Our starting design is a 77-residue minibinder, and its target is an SseB protein N-terminal domain-containing protein from Brevundimonas.

Here is the target: MQVPPPEETGAALEAAIIAAQNGGSLDDLASVFMGSHVVVMLAEDPGPAPEAISPLTVSTPEGYLALVVFTTAGKCSTWSRNAPQYPYARQVRADWVLNVVGDEYGVAVNPGEAVGFSMPPHGVARMKARVNN

And here is the starting binder: MIAIAELINKDGELKEYILEGDDPSIPKEMKKKIEELEKEGYKLIKFMIEDPDGDVAEFKFNKGPKIKKKRRIHIVR

Backbone model:
């Protein structure tokens, strides 16, 4: 069995984000994130065989491209007005989708929401390296 | 360890606080400084933490008024 129950990871991820916002461990945030499912936005219906998805990425003011993800479908729905070209949403494993988009991308979690964060590409690479142990 | 906070008040004064050093308590110390400034009428716009191992996160919050003046306070310990 390769996919854990996805509905149980959104609340744990949001709790870890809040803890980090209050000065808590980034190591704990990274570990929780990589064990989570997240919602991504897609321009095309992925159908039953989503081997090659191309989820929404954005340019950040810091100068890197970031994969946009959400902790829940509800947060994705609220934000979706900002990207009407991406009307489809799909819940995926966070670790899987970061590997699909490659090492040059950062991540933006729940953009526009108080409970969210972003991470530049070197932070994503650090987070991925931790899982390979 | 580095923690950076940017806060703005209603008059457009932006304060950027940077705490840097080998102390793991720096993120919580910055949180306390943020709370002090919020009592003085500032709103937190951005909080960023990078630890020595390369873990990094940025948290964005409010959109403040237009910046009219910027002050930067950098403490290295």
């Amino acid at each position: 069995m390769q996919v854990p129950p996805p509905e149980e990871t959104g609340a744990a991820l949001e709790a870890a984000i809040i803890a980090a916002q209050n000065g808590g461990s980034l190591d704990d945030l990274a570990s929780v994130f990589m064990g989570s499912h997240v919602v991504v936005m897609l321009a095309e219906d992925p159908g039953p065989a989503p081997e090659a998805i191309s989820p929404l990425t954005v340019s950040t003011p810091e100068g890197y491209l970031a994969l946009v993800v959400f902790t829940t479908a509800g947060k994705c729905s609220t934000w979706s007005r900002n990207a009407p070209q991406y009307p489809y949403a799909r819940q995926v494993r966070a670790d899987w989708v970061l590997n699909v988009v490659g090492d040059e991308y950062g991540v933006a979690v729940n953009p526009g929401e108080a409970v969210g964060f972003s991470m530049p590409p070197h932070g994503v690479a650090r987070m991925k390296a931790r899982v390979n142990n | 360890m580095i923690a950076i906070a940017e806060l703005i008040n209603k008059d457009g004064e932006l304060k950027e606080y940077i705490l840097e050093g080998d102390d793991p308590s720096i993120p919580k110390e910055m949180k306390k400084k943020i709370e002090e400034l919020e009592k003085e009428g500032y709103k937190l716009i951005k909080f960023m933490i990078e630890d020595p191992d390369g873990d990094v996160a940025e948290f964005k919050f409010n959109k403040g008024p237009k910046i009219k003046k910027k002050r930067r306070i950098h403490i290295v310990r």

All the structures and binding outcomes that follow are computed, and none has been measured.

Let's see how the binder sits. Its fourth strand lies along a target strand, with a backbone hydrogen bond from binder Glu58 to target Ser118. Nearby, binder Phe59 rests against the target's Ala20, Gln21 and Phe117, while binder Asp55 forms salt bridges with target Arg126 and Arg130. From the binder's third strand, Phe47 meets target Gln21 and Ile49 meets target Leu26. The binder's first helix leans on the target's Asn22 and Gly23.

Every substitution is in the binder, and we compare each variant with the parent, meaning the best design up to that point.

## Variant 1: Asp53 to Trp

We begin with Asp53 to Trp, and computed binding stays about the same. This loop residue hydrogen-bonds to target Arg126 through its backbone, and tryptophan keeps that bond. A backbone contact can survive a very different side chain, which may explain the tolerance. We keep the aspartate.

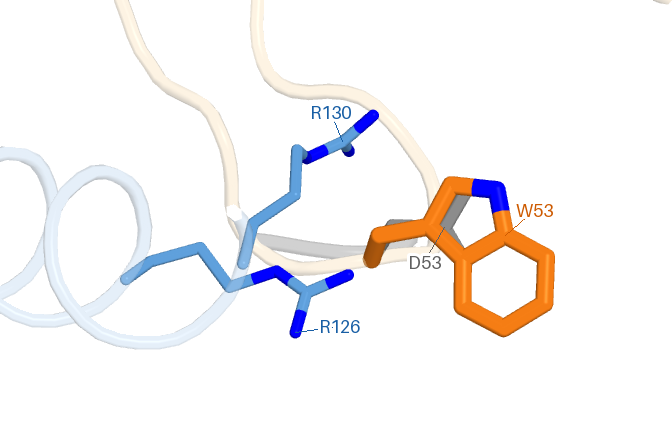
Asp53 to Trp near target Arg126 and Arg130, with the old side chain in gray, the new one in orange and target residues in blue. The close-ups each come from a single predicted structure, whose polar contacts are dashed; the text goes by what most predictions agree on, which may be fewer bonds.

## Variant 2: Asp51 to Thr

Changing Asp51 to Thr is predicted to strengthen binding. From this spot on the third strand, either residue only grazes target Leu26, but binder Ala57 now settles against that leucine. Plausibly, removing a charge beside a hydrophobic side chain helps, and threonine's branched shape suits a strand. This variant becomes the parent.

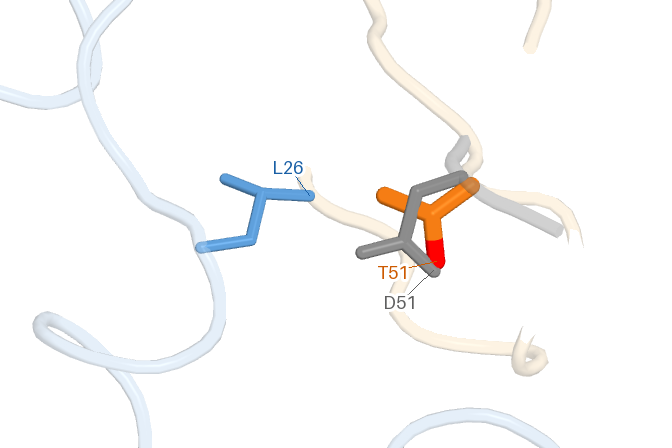
Asp51 to Thr beside target Leu26.

## Variant 3: Phe59 to Trp

With Phe59 to Trp, computed binding goes down sharply. The phenyl ring sits against target Ala20, Gln21 and Phe117, whereas the tryptophan variant cannot be placed reliably on the target. Both side chains are aromatic, so I suspect the site is particular about size and shape. Phe59 stays.

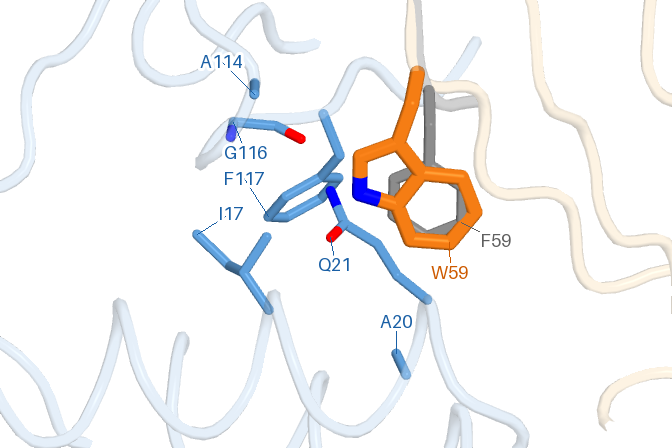
Phe59 to Trp among target residues including Ala20, Gln21 and Phe117.

## Variant 4: Asp55 to Tyr

Predicted affinity decreases greatly when we take Asp55 to Tyr. On the target, the aspartate touches Leu26 and pairs with Arg126 and Arg130, though it also lies near the like-charged Asp27. With tyrosine, there is no dependable arrangement of the complex to inspect. The charge is gone and a large, rigid ring has arrived, and one possibility is that the ring doesn't fit. The parent is unchanged.

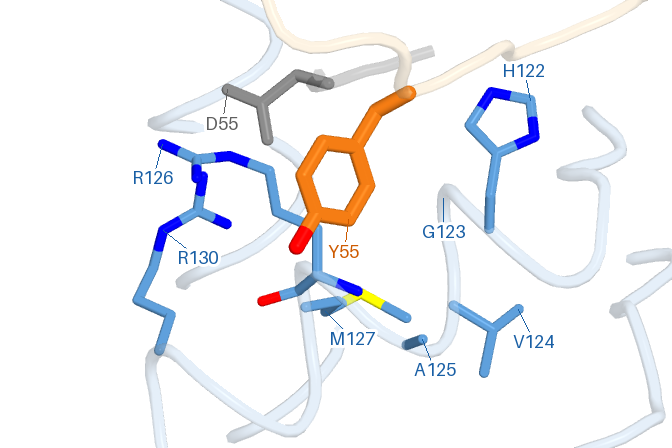
Asp55 to Tyr, laid onto the parent's pose, near target Arg126, Met127 and Arg130.

## Variant 5: Met48 to Val

Next is Met48 to Val, and computed binding goes up. Neither residue makes a lasting contact with the target, so the contacts don't explain the gain. Valine favors strands and might steady the third strand between binder Phe47 and Ile49, both of which do touch the target. We carry Val48 forward along with Thr51.

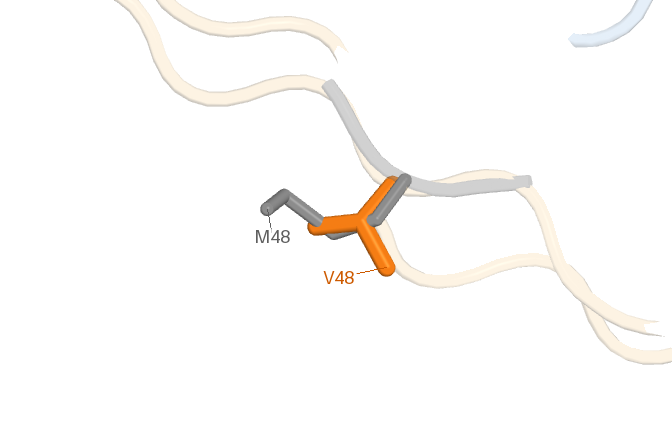
Met48 to Val, with no target residue close enough to be drawn.

## Variant 6: Phe59 to Gln

Phe59 to Gln is predicted to weaken binding severely. The ring that meets target Ala20, Gln21 and Phe117 gives way to a flexible, polar side chain, and the binder's placement becomes uncertain. Taken with the tryptophan result, this suggests that the site needs a nonpolar surface of about phenylalanine's dimensions. We retain Phe59.

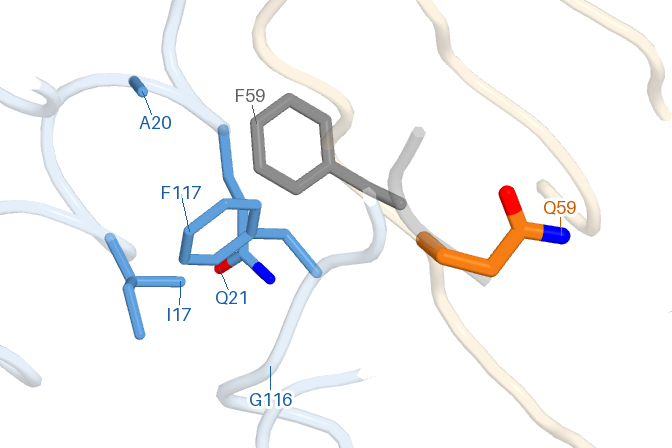
Phe59 to Gln, superimposed on the parent's pose, with target Ala20, Gln21 and Phe117.

## Variant 7: Ala57 to Gly

When we change Ala57 to Gly, computed binding goes down steeply. In the parent, this fourth-strand alanine lies against target Leu26, and with glycine no convincing binding position emerges. Only a methyl group is missing, but its loss probably both removes a hydrophobic contact and loosens the strand that pairs with the target. The alanine remains.

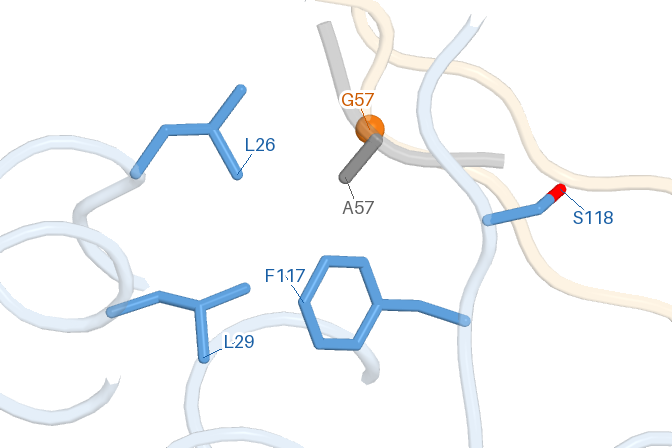
Ala57 to Gly, laid onto the parent's pose, facing target Leu26, Leu29, Phe117 and Ser118.

## Variant 8: Ile49 to Phe

Substituting Ile49 to Phe brings a large decrease in predicted affinity. Isoleucine reaches from the third strand to target Leu26, while the phenylalanine variant has no well-defined position on the target. Being hydrophobic is apparently not enough here, and a longer, flat ring may crowd a space that suits a branched chain. We stay with Ile49.

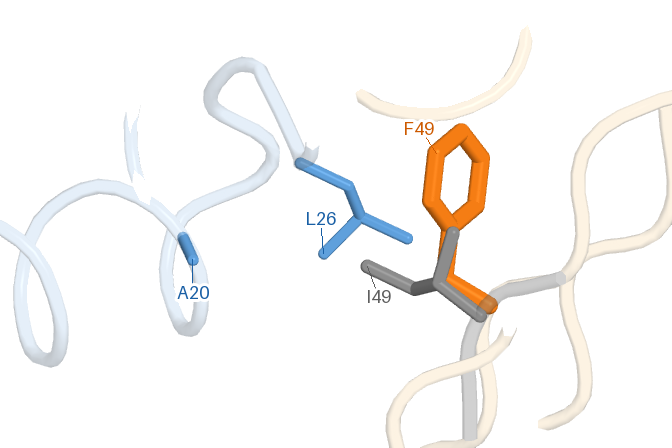
Ile49 to Phe next to target Ala20 and Leu26.

## Variant 9: Ala57 to Leu

Ala57 to Leu is predicted to weaken binding a great deal. Alanine's contact with target Leu26 is replaced by an interface too uncertain to read. Since glycine also fares badly, the likely picture is a tight space that a methyl group fills and a leucine overfills. Ala57 is kept.

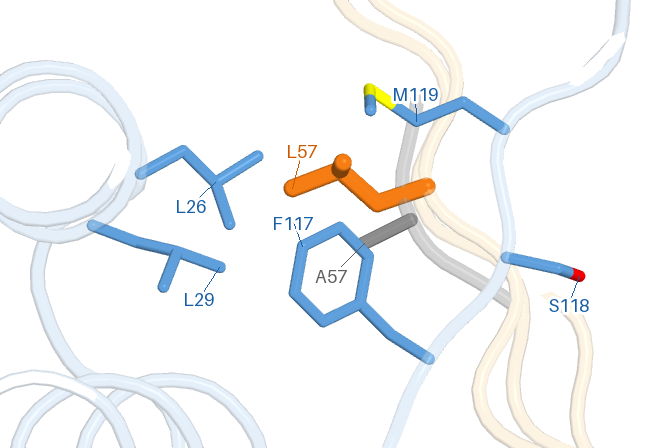
Ala57 to Leu among target residues including Leu26, Leu29, Phe117 and Met119.

## Variant 10: Phe47 to Arg

For Phe47 to Arg, computed binding goes down by a wide margin. Phenylalanine rests on target Gln21, but arginine merely brushes the target's Gln21, Asn22 and Gly23. The effect spreads to the binder's first helix: Pro27 and Lys28 lose touch with target Gly23, and Lys31 loses its hydrogen bond to target Asn22. A long, charged side chain seems to unsettle this whole edge of the interface, and the parent stands.

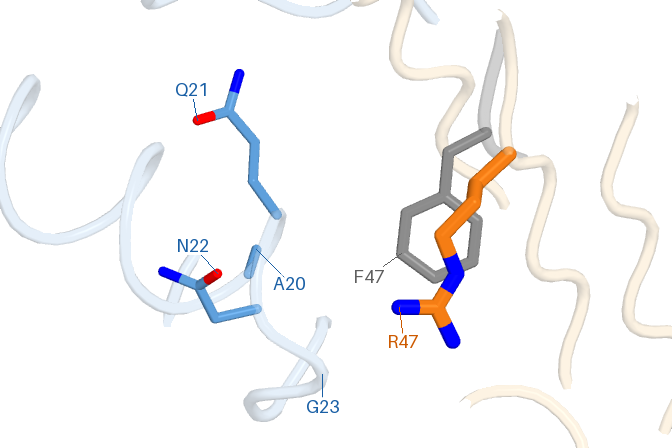
Phe47 to Arg alongside target Ala20, Gln21, Asn22 and Gly23.

## Variant 11: Asp55 to Leu

Now we take Asp55 to Leu, and predicted affinity increases. The salt bridges to target Arg126 and Arg130 disappear, as does the close approach of like charges with target Asp27. Leucine instead nestles among the target's Leu26, Asp27, Ala30, Arg126, Met127 and Arg130. Elsewhere, binder Lys60 gains a hydrogen bond to target Ser118, although binder Asp53 now lies near the negative charge of target Asp27.

Remember that charged side chains have hydrocarbon stems. These appear to help line a hydrophobic pocket where a good fit is worth more than the salt bridges, which would make tyrosine's problem one of shape. Leu55 joins the parent.

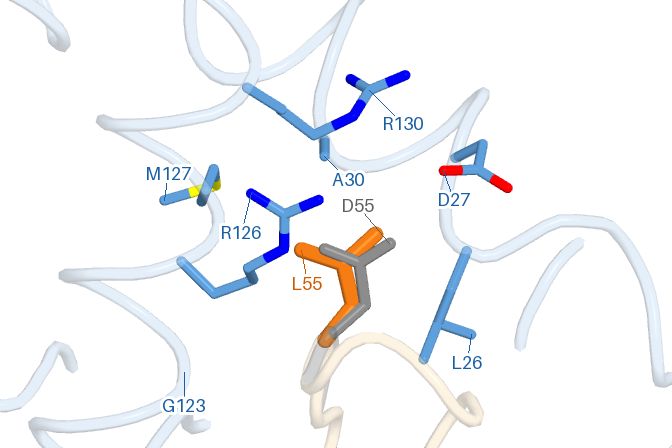
Asp55 to Leu amid target Leu26, Asp27, Ala30, Arg126, Met127 and Arg130.

## Variant 12: Lys66 to Glu

Lys66 to Glu leaves predicted affinity essentially unchanged. This loop position has no persistent contact with the target in either form, which probably explains why reversing its charge matters so little. The hydrogen bond from binder Lys60 to target Ser118 drops out at no evident cost. We keep Lys66.

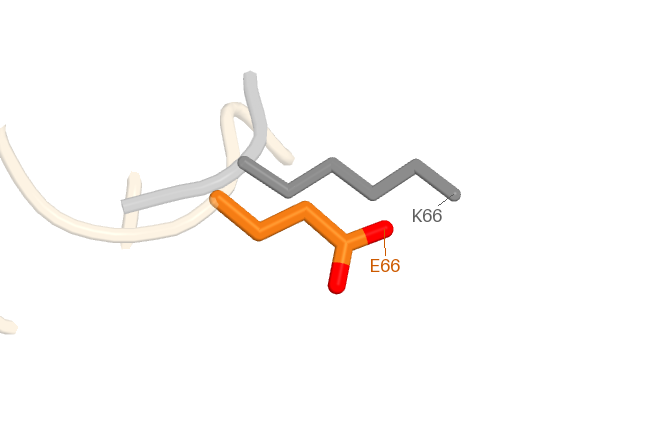
Lys66 to Glu, with no target residue near enough to appear.

## Variant 13: Phe47 to Leu

Computed binding holds roughly level with Phe47 to Leu. Leucine takes over the contact with target Gln21, while binder Lys60 again loses its bond to target Ser118. Compare this with arginine: the position seems to want a nonpolar side chain, but it need not be aromatic. With no clear gain, Phe47 stays.

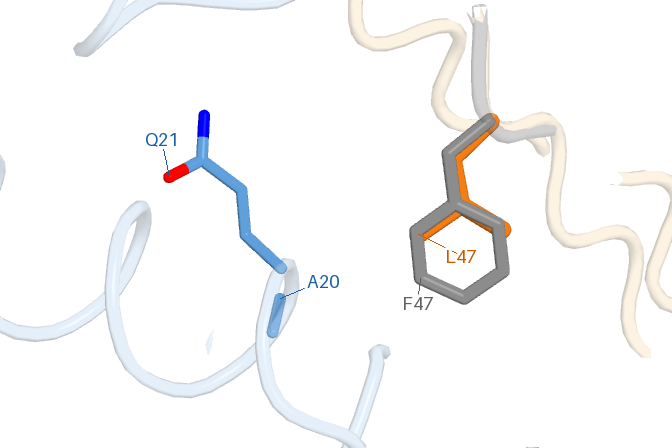
Phe47 to Leu beside target Ala20 and Gln21.

## Variant 14: Phe61 to Leu

Changing Phe61 to Leu is predicted to weaken binding. From its loop, phenylalanine lies against target Gln21, whereas leucine only skims target Ala114. Binder Phe47 also comes away from target Gln21, and the bond between binder Lys60 and target Ser118 is lost. The ring may provide reach that leucine lacks and help hold its neighbors in place. We retain Phe61.

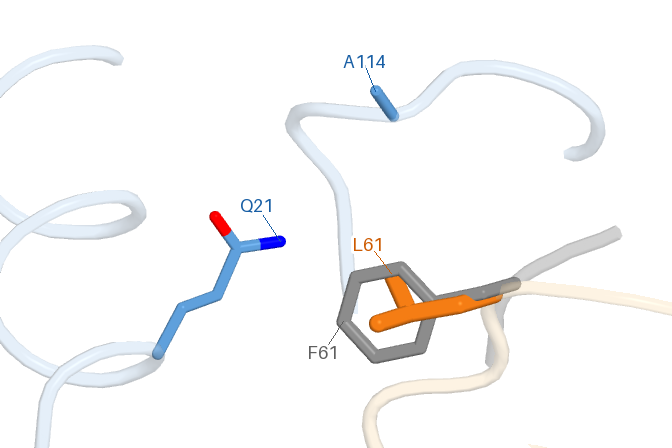
Phe61 to Leu near target Gln21 and Ala114.

## Variant 15: Glu50 to Pro

With Glu50 to Pro, predicted affinity decreases drastically. Glutamate makes only glancing contact with target His122, yet the proline variant has no trustworthy placement at all. The cause is probably within the binder: proline lacks a backbone amide hydrogen and restricts the chain, so it could distort the third strand next to Ile49. Glu50 remains.

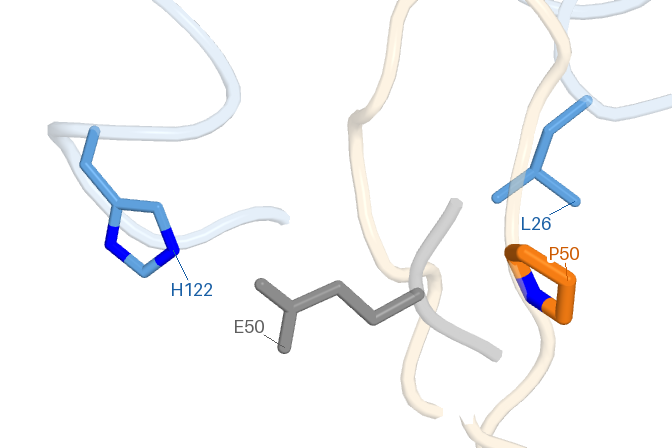
Glu50 to Pro, overlaid on the parent's pose, with target Leu26 and His122.

## Variant 16: Lys28 to Arg

Lys28 to Arg makes little difference to computed binding. Both residues lean from the binder's first helix onto target Gly23. Each is long and positively charged, and arginine picks up no new partner, so they appear to do the same job. The parent keeps its lysine.

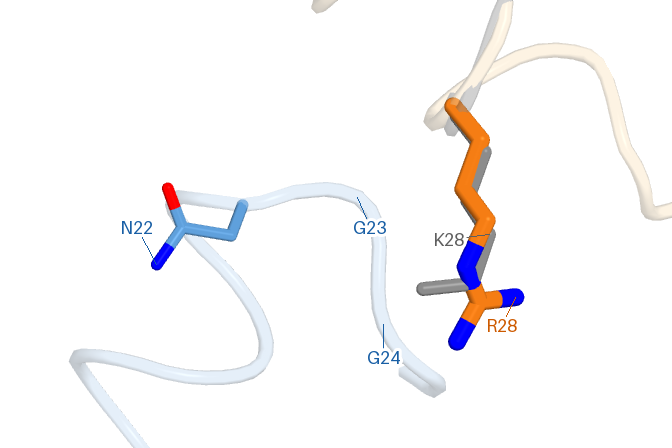
Lys28 to Arg by target Asn22, Gly23 and Gly24.

## What this target wants

The best design overall is variant 11, which carries Met48 to Val, Asp51 to Thr and Asp55 to Leu. Its predicted binding is far stronger than that of the starting design, and its interface is modelled with confidence.

Here is its sequence: MIAIAELINKDGELKEYILEGDDPSIPKEMKKKIEELEKEGYKLIKFVIETPDGLVAEFKFNKGPKIKKKRRIHIVR

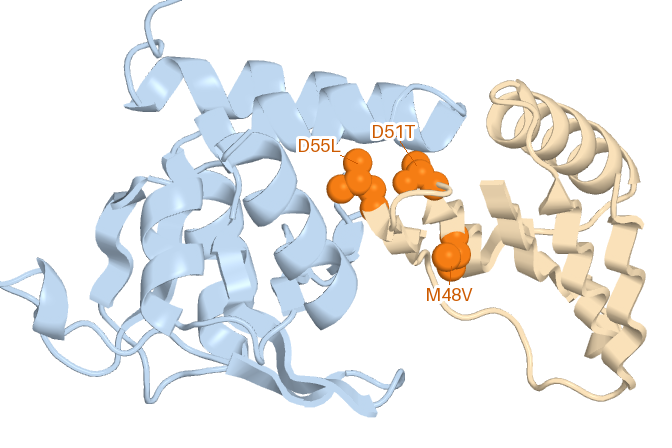
The whole final complex, with the target in pale blue, the binder in pale orange and the side chains that differ from the start as orange spheres.

So what do the predictions favor? They favor a binder strand paired with target Ser118 through binder Glu58, and closely fitted, uncharged side chains around target Leu26. On the binder, that means isoleucine at 49, threonine at 51, a small alanine at 57 and leucine at 55, where it outdoes a salt-bridging aspartate. Around target Gln21, they favor phenylalanine at binder positions 59 and 61, and either phenylalanine or leucine at 47. Valine is preferred to methionine at 48, perhaps because it supports the strand, while positions 28, 53 and 66 tolerate the substitutions tried without benefiting.

The predictions argue against oversized side chains in the binder's snug sites: phenylalanine at 49, tyrosine at 55, leucine at 57 and tryptophan at 59. They also disfavor arginine at 47, glutamine at 59 and leucine at 61, along with residues that can disrupt a strand, such as glycine at 57 or proline at 50. Above all, they favor mostly nonpolar side chains, each sized to its site and presented on well-formed strands.